User: What surface does the nanobody cover on this MarR family winged helix-turn-helix regulator from Actinomycetes?

Target: MGKSTDGRPGVVAGLVRSAFLVNSVYAESGRVLGLTPQQGQLLCVLMGQPYGMTELGTVLGLAKSRLTGLVDRTAQRGLVRREPDPEDRRAIRVALT

Starting nanobody: QVQLVESGGGLVQAGGSLRLSCAASGITFSSSRMAWYRQDPGKQRALVARINHDGRIVYDDSVKGRFTISRDNAKNTVHLQMNSLKPEDTAVYYCNARDLYLAKNYWGQGTQVTVSS

Here is the predicted structure of the unmutated complex.
């Protein structure tokens, strides 16, 4: 530790530590519920609002094929569902059940 | 502090054109979904046109072919070109931004568009 003492590195260290703590809680919660880390990330993102598939791919950093599998597996647990986008009939959104 | 400032509204005769502009500040514009909504008295706001962060555009059926939404990520602006205006286009038009990562919606104050017959 001892080497990060100036103000700017202190802010960076705080951000890194915060991310670590969040990821640790997140992984622990997923382990208790029998979810993979990616499924937990998906659920966390969807807590804020439903997302279109392209939006989810961007937010989660996942290619379409990997995202489709993730959504399918999570939907098989009854935790998410696909629904029509009410503002774009050609698009599908993913939402929490 | 997030601000969405609309401009370009006003009174125009049927068949005329208006160009609405929305200048955004305090948001990450390039990752935001931008839209124009309209509100009629006593009703909820309804989508007019939407342009997603990836450029996908959606129009309400009533304006398709007459209105064009566009965005300029370098200037943090979104525009609505309104052509062939009809009296039923009369409403308050609101700029809307939804940040993709923060899942937050922001609204402008609205701009009045009035189309006289």
């Amino acid at each position: 530790m001892g080497k990060s003492t100036d103000g700017r590195p202190g802010v960076v260290a705080g951000l890194v530590r915060s991310a670590f703590l969040v990821n640790s809680v997140y992984a622990e919660s997923g382990r208790v519920l029998g979810l993979t880390p990616q499924q937990g990330q998906l659920l966390c993102v969807l807590m804020g609002q439903p997302y279109g598939m392209t939006e989810l791919g961007t937010v989660l950093g996942l290619a379409k094929s990997r995202l489709t599998g993730l959504v399918d597996r999570t939907a098989q647990r009854g935790l998410v569902r696909r629904e029509p986008d009410p503002e774009d009939r050609r698009a599908i959104r993913v939402a929490l059940t | 502090q997030v601000q969405l400032v609309e401009s370009g509204g006003g009174l125009v005769q049927a068949g005329g054109s208006l160009r609405l502009s929305c200048a955004a500040s305090g948001i990450t514009f390039s990752s935001s979904r931008m839209a124009w909504y309209r509100q009629d008295p006593g009703k909820q706001r309804a989508l007019v046109a939407r342009i997603n962060h990836d450029g996908r555009i959606v129009y309400d059926d009533s304006v398709k072919g007459r209105f064009t939404i566009s965005r300029d990520n370098a200037k943090n602006t979104v525009h609505l070109q309104m052509n062939s205006l009809k009296p039923e286009d009369t409403a308050v038009y609101y700029c809307n931004a939804r940040d993709l990562y923060l899942a937050k919606n922001y609204w402008g104050q609205g701009t009045q568009v009035t189309v006289s017959s």

Advisor: It covers a helical patch including target Gly48, Thr54, Glu55, Thr58 and Val59, the neighbouring loop residues Gln49 and Tyr51, and a charged loop carrying Asp85, Glu87 and Asp88. Numbering is sequential along each chain, with no antibody scheme. All structures and binding effects here are model predictions, not experimental findings.

User: Binder Asp54, in CDR2, rests against target Thr54. What does D54F do?

Advisor: It is expected to hurt badly, and no reliable pose emerges. The bulky ring may be hard to accommodate in this background. The starting design remains the incumbent, the best so far.

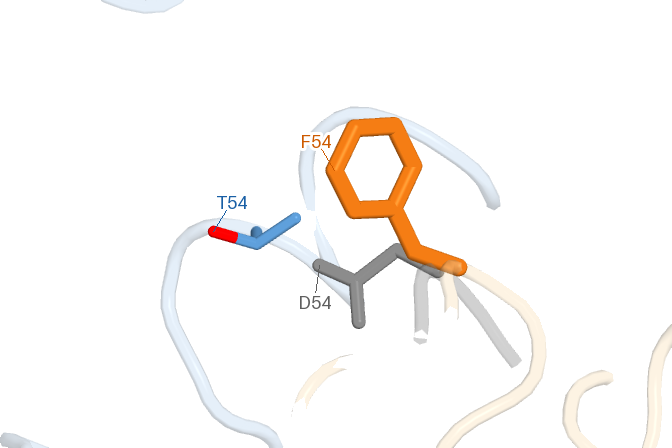
D54F overlaid on the earlier pose near target Thr54, with the old side chain gray, the new one orange and the target blue. These views use one predicted model apiece and draw its polar contacts as dashes; the discussion ignores those that don't recur across predictions.

User: What about D54F with R98N? Besides that Thr54 contact, CDR3's Arg98 packs against and hydrogen-bonds to target Gln49, and forms a salt bridge with Glu55.

Advisor: Computed binding goes up sharply, making this mutant the incumbent. Phe54 lies against target Thr54, and Asn98 keeps a hydrogen bond to Gln49 without the salt bridge. Binder Leu100 leaves target Thr58 and Val59. The shorter residue at 98 may allow a seating that suits the ring, but R98N is not tested alone.

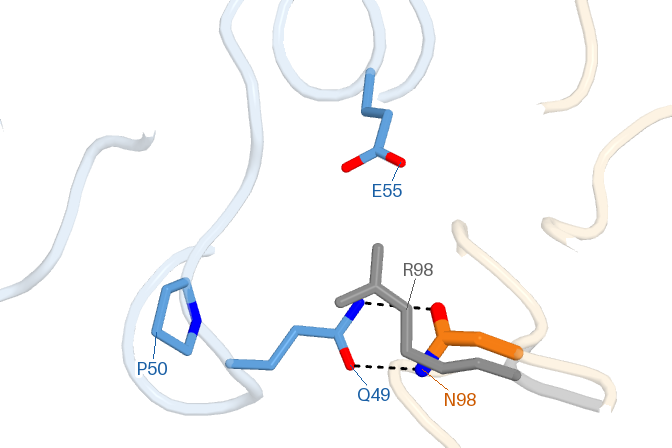
R98N with target Gln49, Pro50 and Glu55.

User: Lys104 in CDR3 has no lasting target contact. How does K104Q fare?

Advisor: Computed binding goes down steeply. Gln104 makes no steady contact either, yet binder Leu100 loses its backbone hydrogen bond to target Tyr51, and binder Tyr101 leaves Val59. The lysine may support the loop's shape or offer useful charge near an acidic surface.

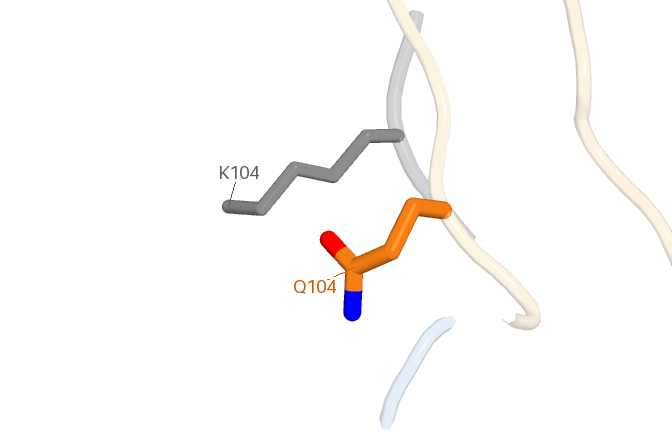
K104Q, with no target residue close enough to draw.

User: And N52K with N98S? CDR2's Asn52 only grazes target Glu55, while Asn98 hydrogen-bonds to Gln49.

Advisor: The pair is expected to hurt considerably. Lys52 forms salt bridges with target Glu55 and Asp85, but binder Arg50 loses Asp85, binder Tyr37 loses its hydrogen bond to Glu87, and Ser98 hardly reaches Gln49. The lysine may compete with Arg50, though either edit could be responsible.

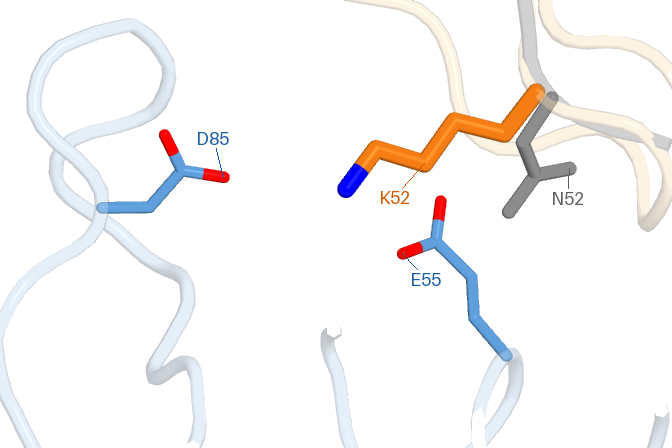
N52K with target Glu55 and Asp85.

User: Suppose N52D comes with Y101H, changing that light Glu55 contact and the CDR3 tyrosine resting on target Val59?

Advisor: Computed binding goes down a long way. Neither new residue holds a target contact, and Leu100's backbone bond to target Tyr51 disappears. Aspartate may be unwelcome near Glu55, and histidine may cover Val59 poorly.

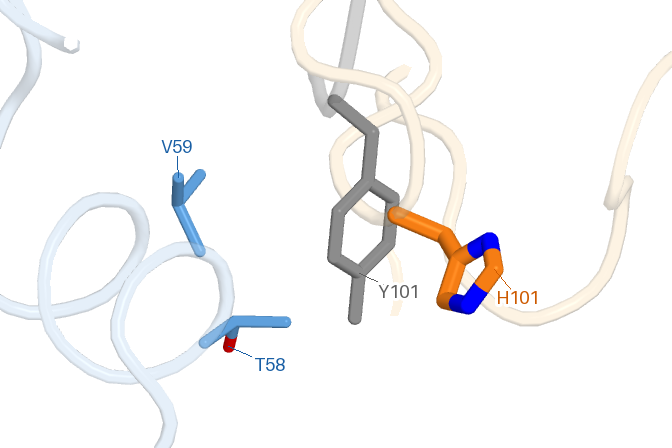
Y101H with target Thr58 and Val59.

User: Arg33 in CDR1 forms a salt bridge with target Glu55. What happens with R33H?

Advisor: This edit is expected to hurt greatly, leaving the binder without a dependable placement. Histidine is shorter and mostly neutral, so it probably cannot replace that charge pairing.

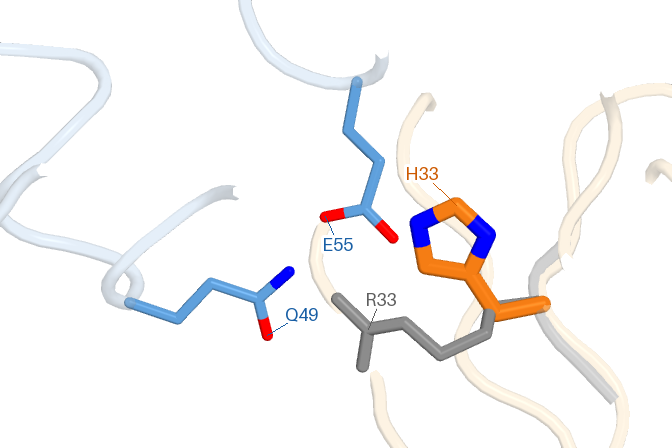
R33H overlaid on the earlier pose, with target Gln49 and Glu55.

User: What about N52S alone, where the asparagine brushes target Glu55?

Advisor: Computed binding goes up, and this mutant becomes the incumbent, carrying Ser52, Phe54 and Asn98. Serine has no steady target contact, so no new bond from it explains the gain. A small neutral residue may leave room for the neighbouring salt bridges.

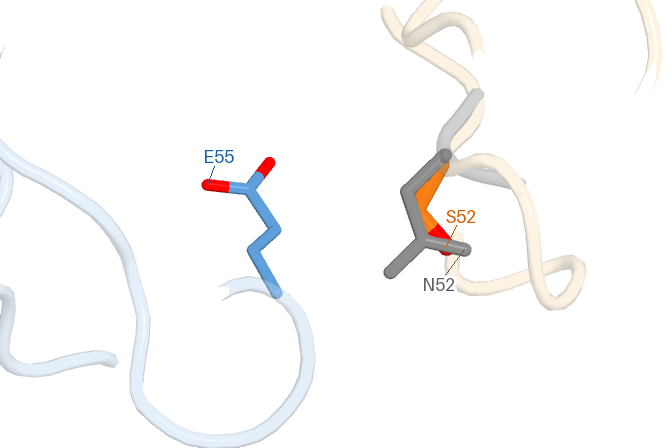
N52S with target Glu55.

User: CDR2's Val58 sits against target Asp88, and CDR3's Ala103 against Gly48 and Gln49. How do V58I and A103G do together?

Advisor: They are expected to hurt, so neither is kept. Ile58 still meets target Asp88, while Gly103 only skims Gly48, Gln49 and Tyr51. Removing the methyl group may cost packing and loosen the loop, although the isoleucine could contribute.

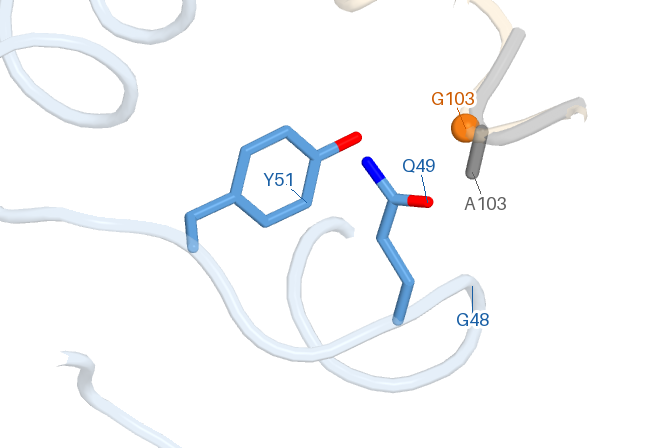
A103G with target Gly48, Gln49 and Tyr51.

User: In the incumbent, Tyr101 packs against target Val59 and hydrogen-bonds to the Thr58 backbone. What does Y101Q do?

Advisor: Computed binding goes down sharply. Gln101 scarcely reaches target Thr58. Binder Leu100 moves onto Thr58 and Val59 and loses its bond to Tyr51, while Ala103 leaves target Gly48. The tyrosine probably helps position the whole loop.

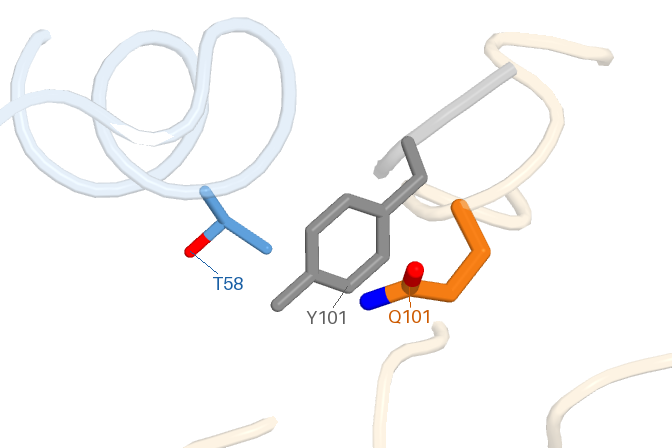
Y101Q near target Thr58, with the old binder overlaid on the new pose.

User: And L100P with L102Q in CDR3? Leu100 lies against target Tyr51 and Glu55 and bonds to Tyr51 through its backbone; Leu102 has no steady contact.

Advisor: The combination is expected to hurt severely, and the predicted pose becomes uncertain. Proline restricts the backbone and lacks an amide hydrogen, which could disrupt the Tyr51 bond. The share due to Gln102 is unknown.

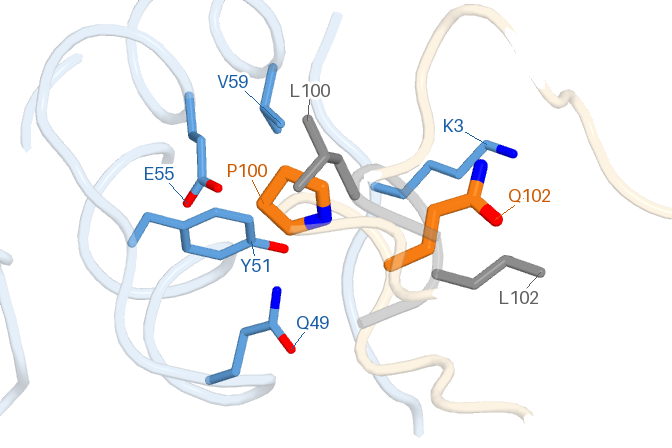
L100P and L102Q overlaid on the earlier pose, with target Lys3, Gln49, Tyr51, Glu55 and Val59.

User: CDR2's His53 packs against target Glu55 and Thr58, hydrogen-bonding to the latter. What about H53Y?

Advisor: Computed binding goes down. Tyr53 keeps those contacts and adds a hydrogen bond to the target Thr54 backbone, while binder Leu100 gains Thr58 and Val59. The contacts do not explain the loss, though the larger ring may shift the fit.

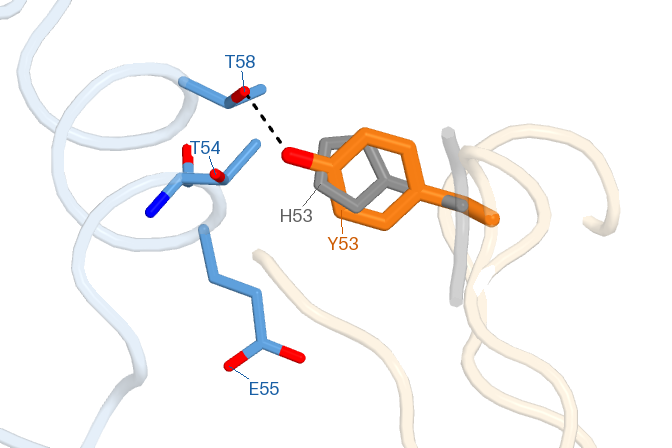
H53Y with target Thr54, Glu55 and Thr58.

User: How about R56M with L100I? CDR2's Arg56 forms a salt bridge with target Asp88, and Leu100 holds Tyr51 and touches Glu55.

Advisor: Together they are expected to hurt a great deal, with no trustworthy pose. Methionine cannot pair with the aspartate's charge, and isoleucine branches next to a backbone that bonds to the target. Either could matter.

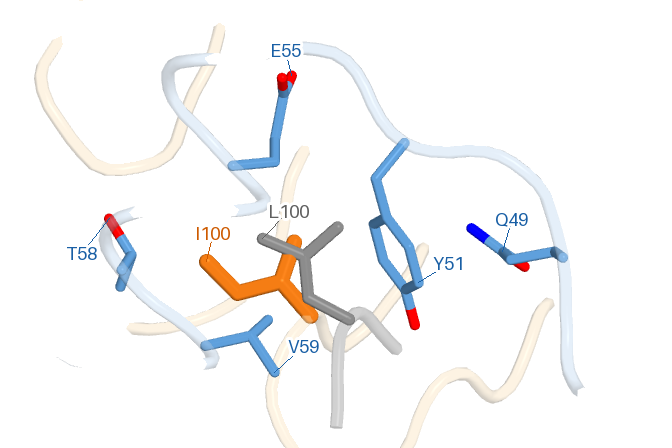
L100I with target Gln49, Tyr51, Glu55, Thr58 and Val59.

User: CDR2's Arg50 forms salt bridges with target Asp85 and Glu87, as Arg56 does with Asp88. What follows from R50K with R56N?

Advisor: Computed binding goes down heavily. Lys50 retains only Asp85, Asn56 has no steady partner, and binder Arg33 loses its bridge to target Glu55. Arginine's broad charged tip seems better able to span this acidic loop.

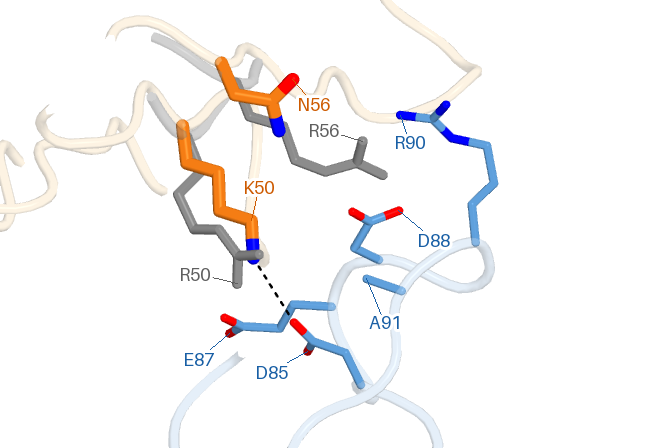
R50K and R56N with target Asp85, Glu87, Asp88, Arg90 and Ala91.

User: And Y101T with L102M, replacing the tyrosine on target Thr58 and Val59 and its noncontacting neighbour?

Advisor: This mutant is expected to hurt substantially. Neither new residue engages the target, Leu100's bond to target Tyr51 goes, and Ala103 leaves Gly48 and Gln49. The resemblance to Y101Q points to the missing tyrosine, without clearing Met102.

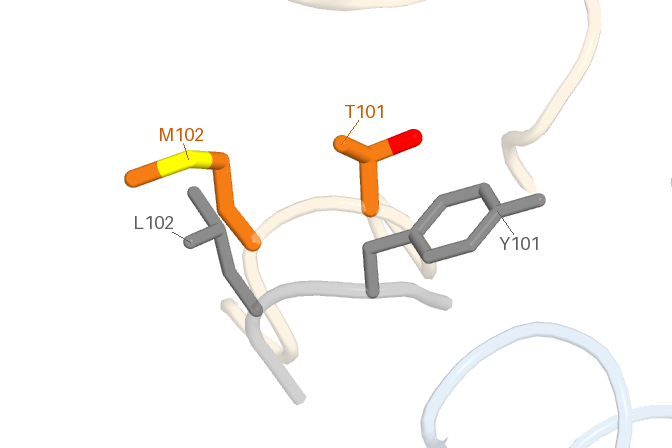
Y101T and L102M, with the old binder overlaid on the new pose and no target residue close enough to draw.

User: What if H53Y, at the histidine touching target Glu55 and Thr58, is paired with L102E at the leucine without a steady contact?

Advisor: Computed binding goes down steeply, and no convincing complex forms. H53Y alone is milder, so Glu102 appears to add damage, perhaps by bringing negative charge toward an acidic target surface.

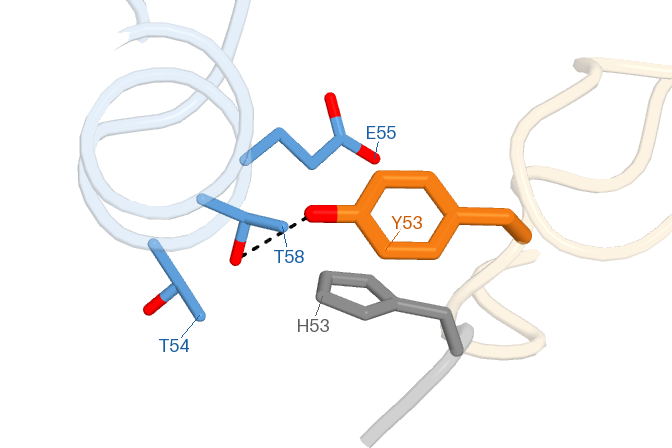
H53Y with target Thr54, Glu55 and Thr58.

User: What about V58I with A103Q, at the positions touching target Asp88 and the Gly48 and Gln49 pair?

Advisor: These edits are expected to hurt badly. Ile58 stays on target Asp88. Gln103 keeps both contacts and adds hydrogen bonds to target Tyr51 and the Val45 backbone. Since V58I with A103G fares less poorly, glutamine seems costly here, perhaps because its bulk or polarity outweighs the new bonds.

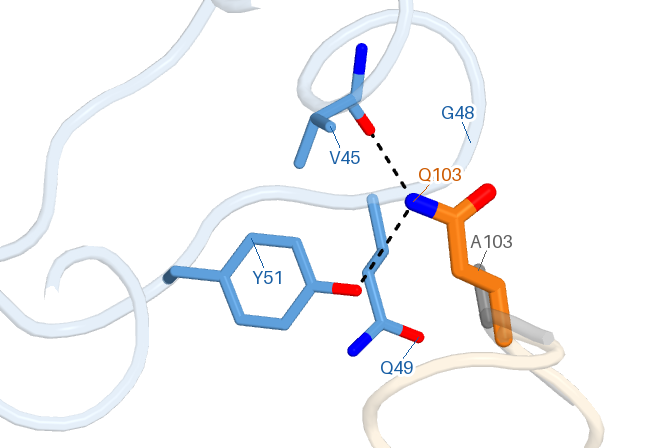
A103Q with target Val45, Gly48, Gln49 and Tyr51.

User: How do R50F and N98T fare, given Arg50's bridges to target Asp85 and Glu87 and Asn98's bond to Gln49?

Advisor: Computed binding goes down drastically, with no settled pose. Phenylalanine offers the acids no countercharge, and threonine may be too short for Gln49. Their effects cannot be separated.

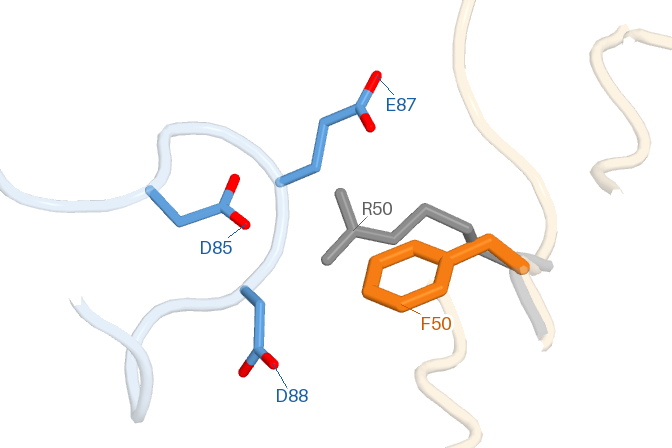
R50F overlaid on the earlier pose, with target Asp85, Glu87 and Asp88.

User: And V58T with N98R, where valine touches target Asp88 and asparagine bonds to Gln49?

Advisor: They are expected to hurt strongly, and the binder's position is unresolved. This restores Arg98 alongside Phe54, as in the D54F mutant, so that pairing may be unfavorable. The more polar residue at binder position 58 could also contribute.

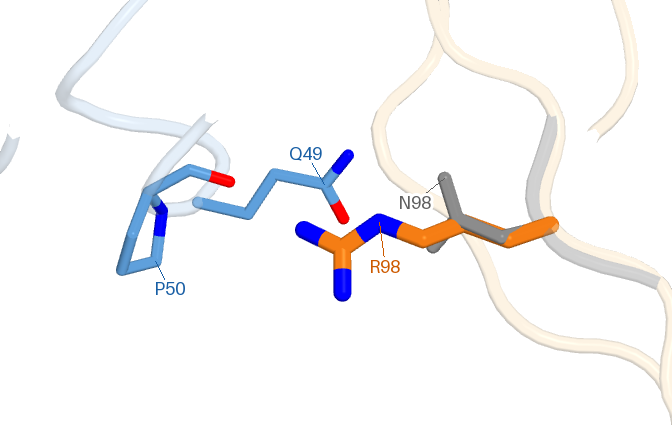
N98R overlaid on the earlier pose, with target Gln49 and Pro50.

User: Which design comes out best overall?

Advisor: The incumbent with N52S, D54F and R98N. Its computed binding is far above the start's, and its interface is predicted with confidence.

Final nanobody: QVQLVESGGGLVQAGGSLRLSCAASGITFSSSRMAWYRQDPGKQRALVARISHFGRIVYDDSVKGRFTISRDNAKNTVHLQMNSLKPEDTAVYYCNANDLYLAKNYWGQGTQVTVSS

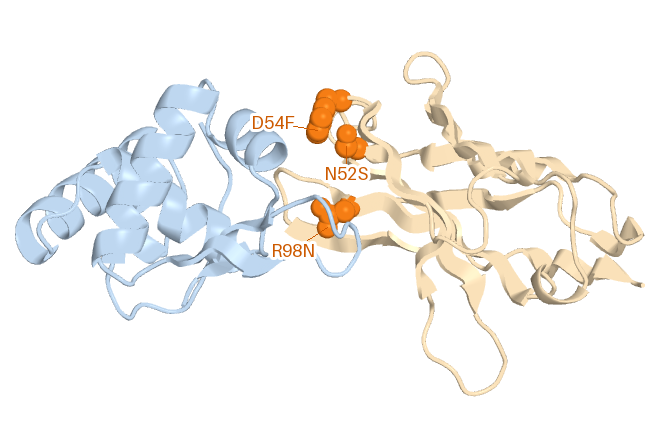
The final complex, with the target pale blue, the binder pale orange and side chains that differ from the start as orange spheres.

User: So what does this target want from a binder?

Advisor: The predictions favor arginines facing its acids: binder Arg33 for target Glu55, Arg50 for Asp85 and Glu87, and Arg56 for Asp88. Framework Tyr37 and Leu47 also meet target Glu87, binder Val58 rests on Asp88, and framework Asp61 pairs with target Arg89, despite the like charge of binder Lys64 nearby.

Along the helical patch, they favor binder His53 against target Glu55 and Thr58, with a small neutral serine at binder position 52. Binder Phe54 on target Thr54 is favored only in company with Asn98, whose amide bonds to target Gln49. In CDR3, they favor Leu100 with its backbone bond to target Tyr51, aromatic Tyr101 on Thr58 and Val59, compact Ala103 against Gly48 and Gln49, and Lys104 despite its lack of direct contact.

They argue against replacing the three arginines, pairing Phe54 with Arg98, putting an acid at binder position 102, or disturbing the Tyr51 bond. Extra hydrogen bonds or salt bridges are not enough, since the mutants that add them through Lys52, Tyr53 or Gln103 all have lower computed binding.